Mutations in an antibody Fv modelled against a bacterial HMA domain

The target was a bacterial HMA domain-containing protein.

Target sequence: MAVIKIKGMTCNHCVMAVTKALNEIKGIKNVKVHLEKGEAFFEGESIDMDLVREKIEKAGYEVV

Starting heavy and light chains, each numbered sequentially: VH: EVQLVESGGGLVQPGGSLRLSCAASGFTLKITSMHWVRQAPGKGLEWVAYILVQIDAQYYADSVKGRFTISADTSKNTAYLQMNSLRAEDTAVYYCARKGNQFKDFPYGFSYWGQGTLVTVSS VL: DIQMTQSPSSLSASVGDRVTITCRASQSIYDFLAWYQQKPGKAPKLLIYSASNLQSGVPSRFSGSRSGTDFTLTISSLQPEDFATYYCQQTYNYKRRTFGQGTKVEIK

Predicted structure:
Amino acid sequence: MAVIKIKGMTCNHCVMAVTKALNEIKGIKNVKVHLEKGEAFFEGESIDMDLVREKIEKAGYEVV
Amino acid sequence: EVQLVESGGGLVQPGGSLRLSCAASGFTLKITSMHWVRQAPGKGLEWVAYILVQIDAQYYADSVKGRFTISADTSKNTAYLQMNSLRAEDTAVYYCARKGNQFKDFPYGFSYWGQGTLVTVSS
Amino acid sequence: DIQMTQSPSSLSASVGDRVTITCRASQSIYDFLAWYQQKPGKAPKLLIYSASNLQSGVPSRFSGSRSGTDFTLTISSLQPEDFATYYCQQTYNYKRRTFGQGTKVEIK
């Protein structure tokens, strides 16, 4: 299980966008995004975290 | 057991070309990304190039853009640095390096380094 | 590129001394900073990642900290094997991971 902090999520539309971005990565599953904490949780093996950062940034947010 | 081994360094004339290889070995190590870092004699570390294999993205330091090309062959678990139009200032030990995944949280440093291969550009 | 200004460029210290090396980023990089040790003729070795996390196998006398854009590597009691050059590296711009200029630690 991985936990990442995300800057720029201000509403439920942001949660859906981040969830969609993470699910585009092969091998990621069980994505949960928590707006209040500014955190996302997901499961997977051998996930390249630079790819995660790339997907989140393309969605308009920032991993911090 | 993870190992990175560079090869292909040597003496080359200015304007020449050289191709470096970085062979990765170990059952758990697959090339998903690789960096090249160089160090001129008596100088500090300089990041040179990066490939993120899953999206076929390549990034270069301004000092080498247009002259160097990074690539990977996943079937051989090997990354390459093609160096063209070499200049004296490209003289350095070239290391390949990659991020670690020693735990599931965010490892951002280079945990794995090769031994380096010397490239000398001199007439 | 994000500039990493490392200081001092060199220092001399005795075994047992507390040694402090600093690195300043030209912009906010949060905790996205790594520290490396390099001995002559060897590849660099990762000491600290994410500003303060000790890499596996690294002695506990090494520690890292952050205050804003200022980052510190501390060796609490310098040992003879700590004679080396130390580099910081920002990992915030993951596409262009730039290094500081290095700090050479010499044993007095």

All structures, and every gain, loss or lack of change described here, were computed rather than measured.

1. The first candidate had histidine in place of heavy Leu52, valine in place of heavy Ile55 and arginine in place of heavy Tyr59, all in CDR-H2. Predicted binding was weaker than for the starting design, which remained the reference. The histidine hydrogen-bonded to target Asp48 and the arginine paired with target Glu54, but packing shifted from target Asp50 and Glu54 towards Leu51. Heavy Thr32 and Tyr50 also lost their hydrogen bonds, which may have outweighed the gains.

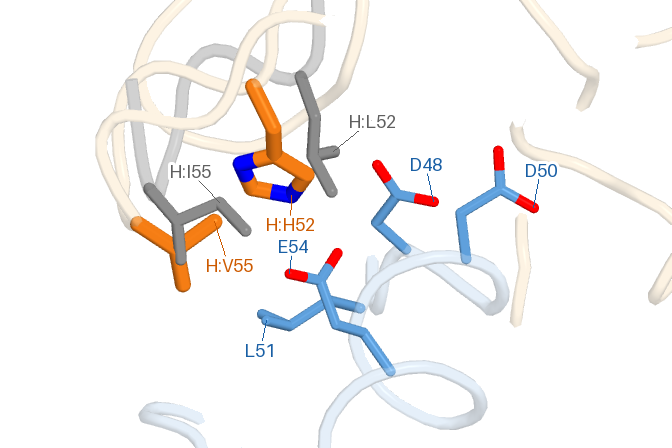
Histidine for heavy Leu52 and valine for heavy Ile55 near target Asp48, Asp50, Leu51 and Glu54, with old side chains gray, new ones orange and target residues blue. The close-ups each come from a single predicted structure, whose polar contacts are dashed; the text counts only contacts that most of the models share.

2. With tryptophan in place of light Tyr30, aspartate in place of light Phe32 and phenylalanine in place of light Tyr94, the modelled interface deteriorated sharply. Removing the tyrosine hydroxyls cost hydrogen bonds to target Lys7 and Glu54. The aspartate formed a salt bridge with target Arg53, apparently poor compensation for the ring that had covered target Val63 and Val64.

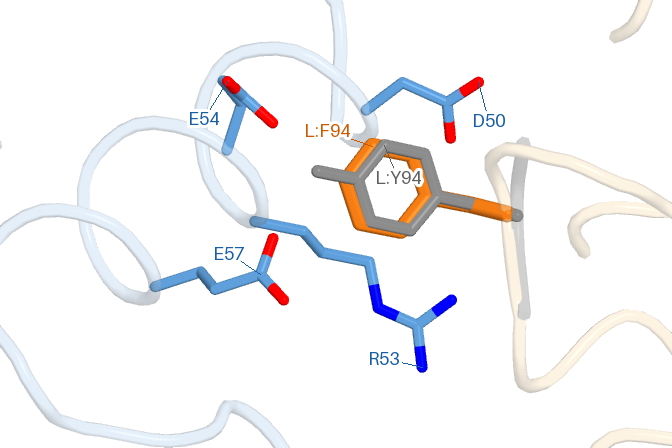
Phenylalanine for light Tyr94 beside target Asp50, Arg53, Glu54 and Glu57.

3. Asparagine in place of heavy Tyr50, phenylalanine in place of heavy Gln54 and glutamine in place of light Tyr94 were together predicted to be very damaging. The original residues had engaged target Asp50, Leu51, Arg53 and Glu54, along one helix. The candidate could not be positioned reliably, so its contacts offered no explanation.

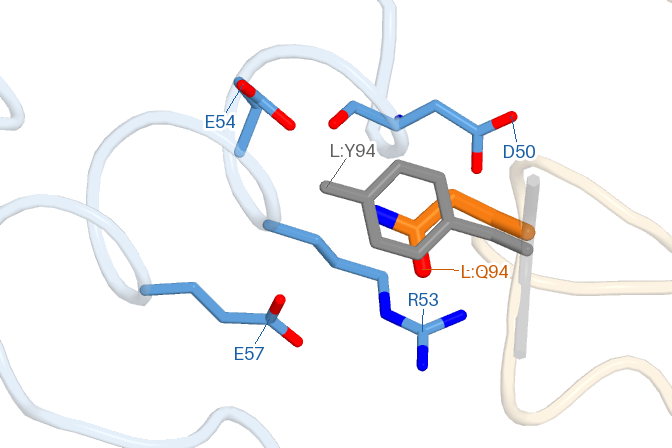
Glutamine for light Tyr94, overlaid on the reference pose, with target Asp50, Arg53, Glu54 and Glu57.

4. Valine in place of heavy Phe106, phenylalanine in place of light Tyr30 and tyrosine in place of light Phe32 were predicted to weaken binding. The smaller valine still touched target Met49 but no longer reached Ile4. Light Tyr32 gained hydrogen bonds to the backbone of target Val63 and Val64, whereas light Phe30, lacking a hydroxyl, lost the bond to target Lys7.

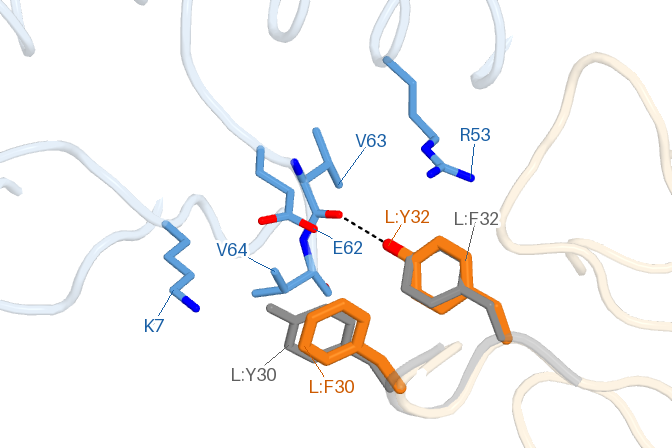
Tyrosine for light Phe32 and phenylalanine for light Tyr30 near target Lys7, Arg53, Glu62 and Val64.

5. This candidate carried serine in place of heavy Lys104, methionine in place of light Tyr30 and arginine in place of light Tyr92. The combination was predicted to be harmful. Heavy position 104 made no lasting contact in either form, and the methionine touched target Val64 without bonding to Lys7. The arginine paired with target Glu57 and Glu62 but approached Arg53, where repulsion may have offset the attraction.

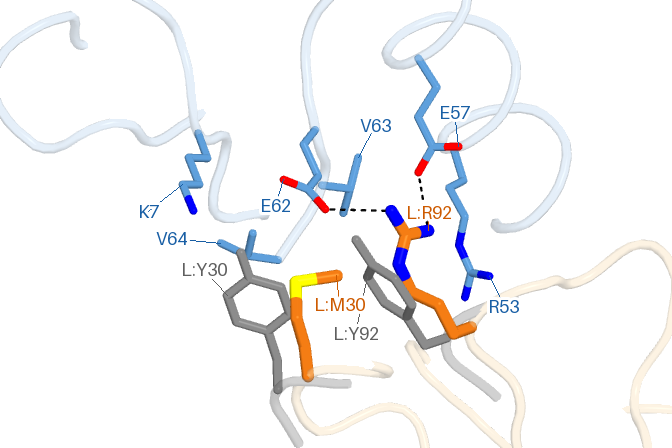
Arginine for light Tyr92 and methionine for light Tyr30 near target Lys7, Arg53, Glu57, Glu62 and Val64.

6. With glycine in place of both heavy Tyr50 and light Thr91, and lysine in place of light Arg97, predicted binding was stronger, and this candidate became the reference. Heavy position 50 gave up its hydrogen bond to target Asp50, while light Gly91 kept the backbone bond to target Arg53. The lysine preserved the salt bridge to Asp50 without crowding Arg53, and heavy Gln54 reached target Lys26. The smaller side chains may have let the loops settle differently.

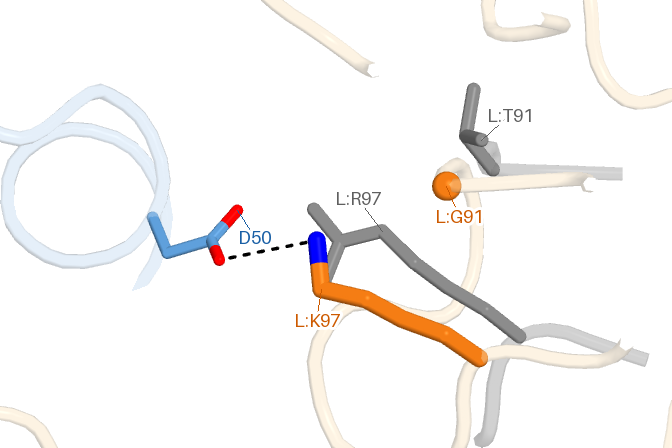
Lysine for light Arg97 and glycine for light Thr91, with target Asp50.

7. Isoleucine in place of heavy Ser33, methionine in place of heavy Leu52 and aspartate in place of light Tyr92 made predicted binding much weaker. No dependable binding geometry emerged, so any reason is conjectural. Isoleucine could not supply the serine's hydrogen bond to target Asp48, and the aspartate put negative charge where tyrosine had bonded to target Glu62.

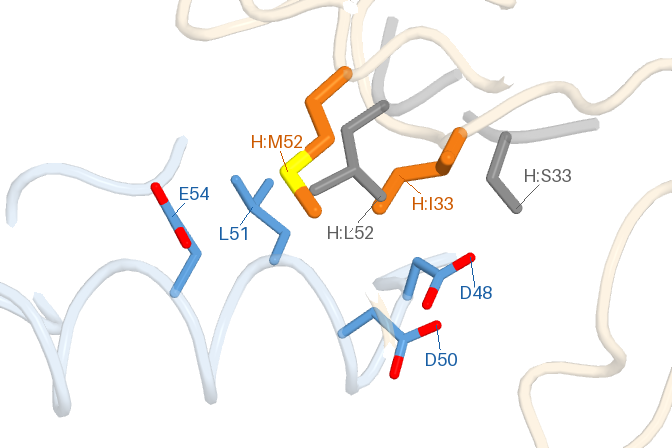
Methionine for heavy Leu52 and isoleucine for heavy Ser33 near target Asp48, Asp50, Leu51 and Glu54.

8. Valine in place of heavy Ser33, asparagine in place of light Tyr30 and phenylalanine in place of light Tyr94 were predicted to be strongly damaging. Each removed a hydroxyl, and the hydrogen bonds to target Asp48, Lys7 and Glu54, respectively, disappeared. Although the phenylalanine kept its packing and light Lys95 gained salt bridges, these charged target residues seemed to prefer their former partners.

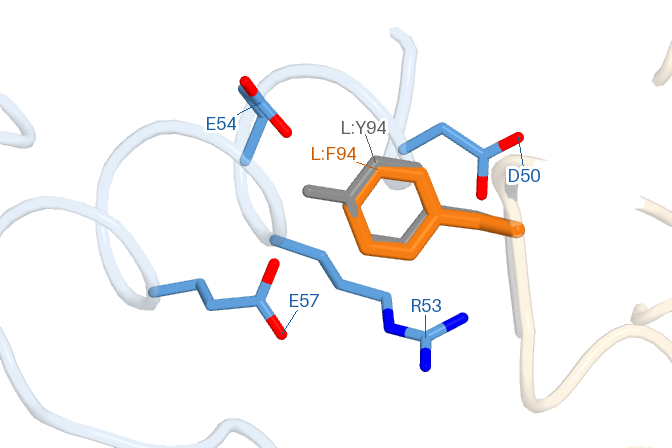
Phenylalanine for light Tyr94 with target Asp50, Arg53, Glu54 and Glu57.

9. The light chain received glutamate in place of Tyr30, aspartate in place of Gly91 and asparagine in place of Tyr94. The modelled interface deteriorated markedly. The glutamate lost the contacts with target Lys7 and Val64 and lay near Glu62; the aspartate paired with target Arg53 but lay near Asp50. Both probably met repulsion. The asparagine made hydrogen bonds but covered less of the helix than tyrosine had.

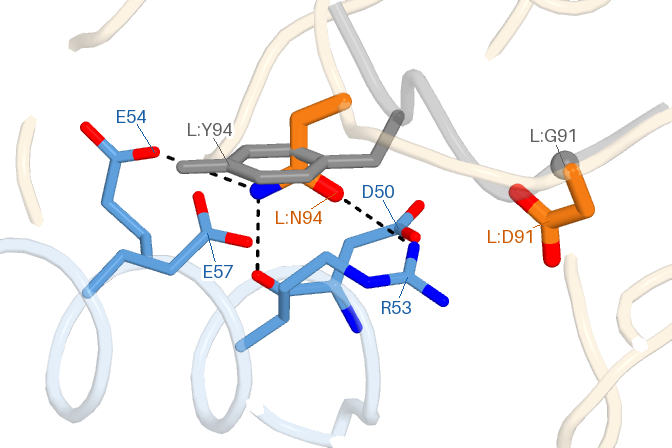
Asparagine for light Tyr94 and aspartate for light Gly91 near target Asp50, Arg53, Glu54 and Glu57.

10. Methionine in place of both heavy Phe103 and light Tyr92, with arginine in place of light Tyr94, was predicted to weaken binding greatly. Heavy Met103 traded contact with target Glu43 for Phe42 and Ile47, and light Met92 lost the hydrogen bond to target Glu62. The arginine formed salt bridges with target Glu54 and Glu57, yet flexible side chains may have been poor substitutes for rigid rings.

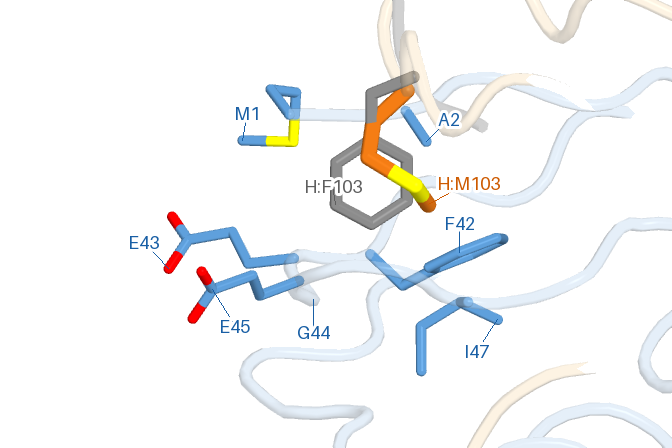
Methionine for heavy Phe103 among target Ala2, Phe42, Glu43, Gly44 and Ile47.

11. CDR-H3 received glutamine in place of heavy Asn101, leucine in place of heavy Gln102 and lysine in place of heavy Phe106. The modelled interface improved, making this the reference. Positions 101 and 102, previously unengaged, now met target Ser46 and Ile47. The leucine formed backbone-to-backbone hydrogen bonds there and nestled against target Ala2, Phe42, Ile47 and Met49. This largely hydrophobic anchorage plausibly outweighed the loss of position 106's contact with Met49.

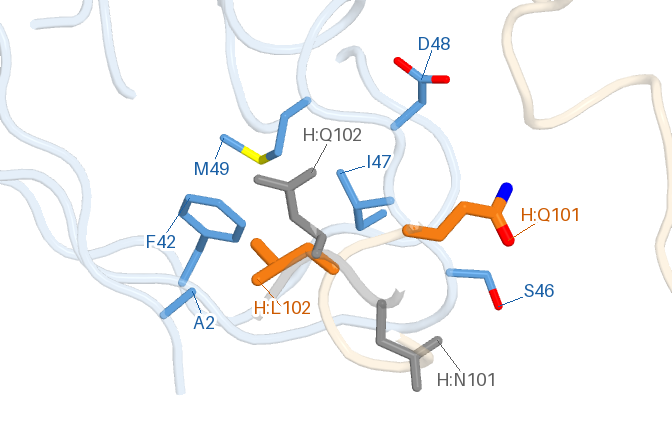
Leucine for heavy Gln102 and glutamine for heavy Asn101 near target Ala2, Phe42, Ser46, Ile47 and Met49.

12. Serine in place of heavy Thr32, glutamine in place of heavy Lys106 and arginine in place of light Lys97 were predicted to be advantageous, and the candidate became the reference. The serine only grazed target Asp48, which instead gained a salt bridge from heavy Lys99. Position 106 stayed unengaged. The restored arginine paired with target Asp50 and again approached Arg53, so that proximity was evidently tolerable. The contacts did not clearly explain the gain.

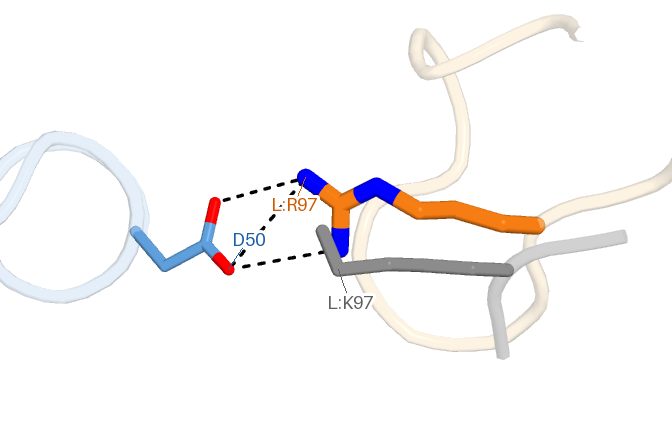
Arginine for light Lys97 beside target Asp50.

13. With tyrosine in place of both heavy Leu102 and heavy Phe103, and glutamate in place of light Phe32, predicted binding was far weaker. Heavy Tyr102, perhaps too bulky, lost the backbone bonds and touched only target Ala2; heavy Tyr103 retained only target Glu45 from a broad patch. Like aspartate earlier, the glutamate paired with target Arg53 but abandoned Val63 and Val64.

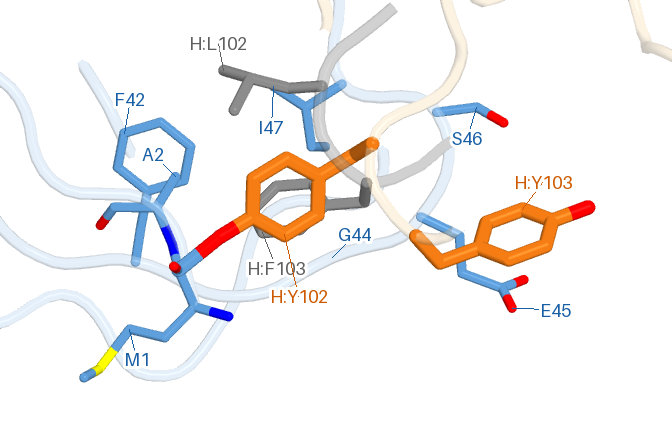
Tyrosines for heavy Phe103 and Leu102 near target Ala2, Phe42, Glu45, Ser46 and Ile47.

14. Valine in place of heavy Leu102, glycine in place of light Tyr30 and lysine in place of light Tyr94 were predicted to be harmful. The valine kept the backbone bonds but fell short of target Phe42, and the glycine relinquished target Lys7 and Val64. The lysine paired with target Glu54 and Glu57, but light Lys95 lost its bridge to Glu54, suggesting competition for one partner.

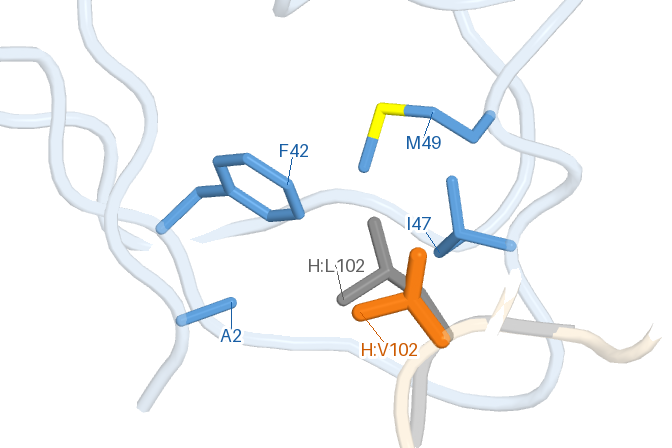
Valine for heavy Leu102 near target Ala2, Phe42, Ile47 and Met49.

15. The next candidate had histidine in place of both heavy Ser33 and light Lys95, and serine in place of heavy Leu102. Its modelled interface deteriorated severely. The small, polar serine held neither the hydrophobic patch nor the target backbone. Heavy His33 switched its side-chain bond from target Asp48 to Asp50, and light His95 offered only a hydrogen bond to target Glu54 instead of salt bridges to Glu54 and Glu57.

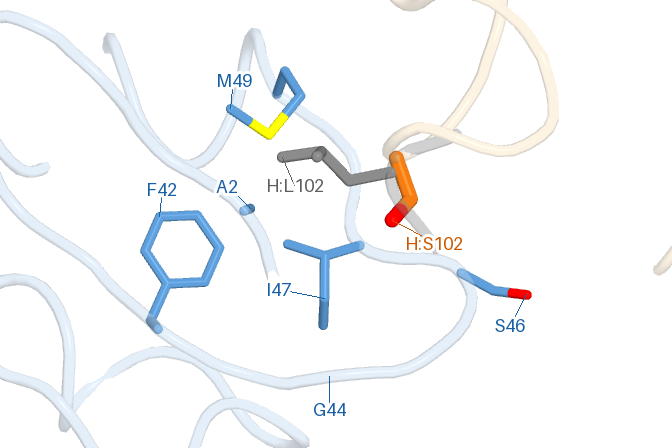
Serine for heavy Leu102 near target Phe42, Ser46, Ile47 and Met49.

16. Leucine in place of heavy Ile31, glutamine in place of heavy Leu52 and tryptophan in place of heavy Phe103 were predicted to be very harmful. Position 31 remained peripheral. The glutamine hydrogen-bonded to target Asp48 but stopped packing against it and Asp50. Despite its size, tryptophan lost target Phe42, Glu43 and Ile47, suggesting a poorer fit than phenylalanine.

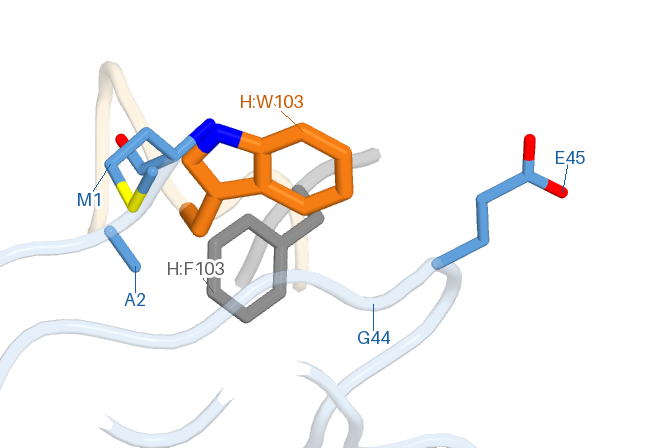
Tryptophan for heavy Phe103 near target Met1, Ala2, Gly44 and Glu45, with the reference overlaid on the candidate's pose.

17. Isoleucine in place of heavy Leu102, serine in place of heavy Tyr108 and phenylalanine in place of light Arg97 left predicted binding weaker. The isoleucine reproduced leucine's contacts, so the cause probably lay elsewhere. The serine no longer reached target Met49, the phenylalanine could not form the salt bridge to target Asp50, and heavy Lys99 lost its bridge to target Asp48.

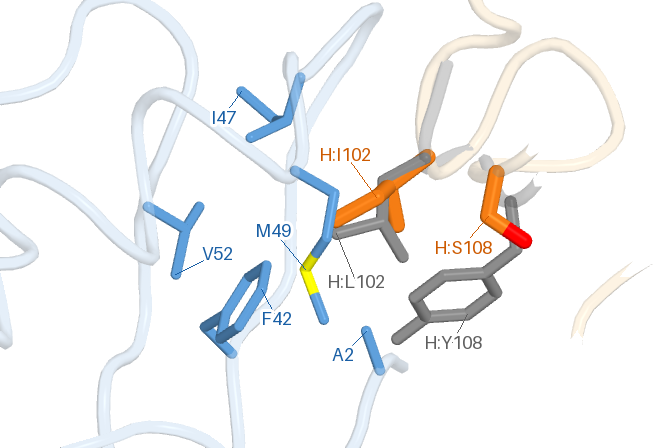
Isoleucine for heavy Leu102 and serine for heavy Tyr108 near target Phe42, Ile47, Met49 and Val52.

Candidate 12 was the best overall, with a confidently modelled interface and much stronger predicted binding than the starting design. It carried forward heavy Ser32, Gly50, Gln101, Leu102 and Gln106, and light Gly91.

Final sequences: VH: EVQLVESGGGLVQPGGSLRLSCAASGFTLKISSMHWVRQAPGKGLEWVAGILVQIDAQYYADSVKGRFTISADTSKNTAYLQMNSLRAEDTAVYYCARKGQLFKDQPYGFSYWGQGTLVTVSS VL: DIQMTQSPSSLSASVGDRVTITCRASQSIYDFLAWYQQKPGKAPKLLIYSASNLQSGVPSRFSGSRSGTDFTLTISSLQPEDFATYYCQQGYNYKRRTFGQGTKVEIK

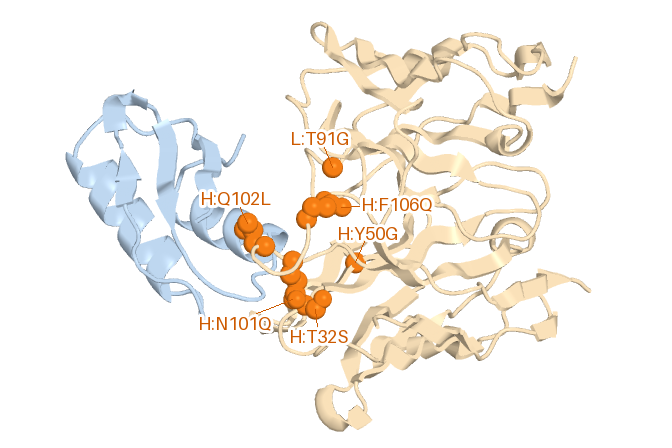
The final complex, with the target pale blue, the binder pale orange and side chains differing from the start as orange spheres.

Because mutations always came in groups, preferences at single positions remained inferences. The predictions favored a medium-sized aliphatic residue at heavy 102, resting on target Phe42, Ile47 and Met49 while its backbone paired with Ser46 and Ile47, with phenylalanine beside it at heavy 103. Target Asp48, Asp50, Glu54 and Glu57 were best served by a hydroxyl at heavy 33, leucine packing at heavy 52, and positive charges at heavy 99 and light 95 and 97. Light tyrosines 30, 92 and 94 combined packing with hydrogen bonds to target Lys7, Glu62 and Glu54, respectively, while light Phe32 covered target Arg53, Val63 and Val64. The predictions disfavored trading these rings for salt bridges, removing those hydroxyls, placing acidic residues near target Asp50 or Glu62, and putting bulky or small polar side chains at heavy 102.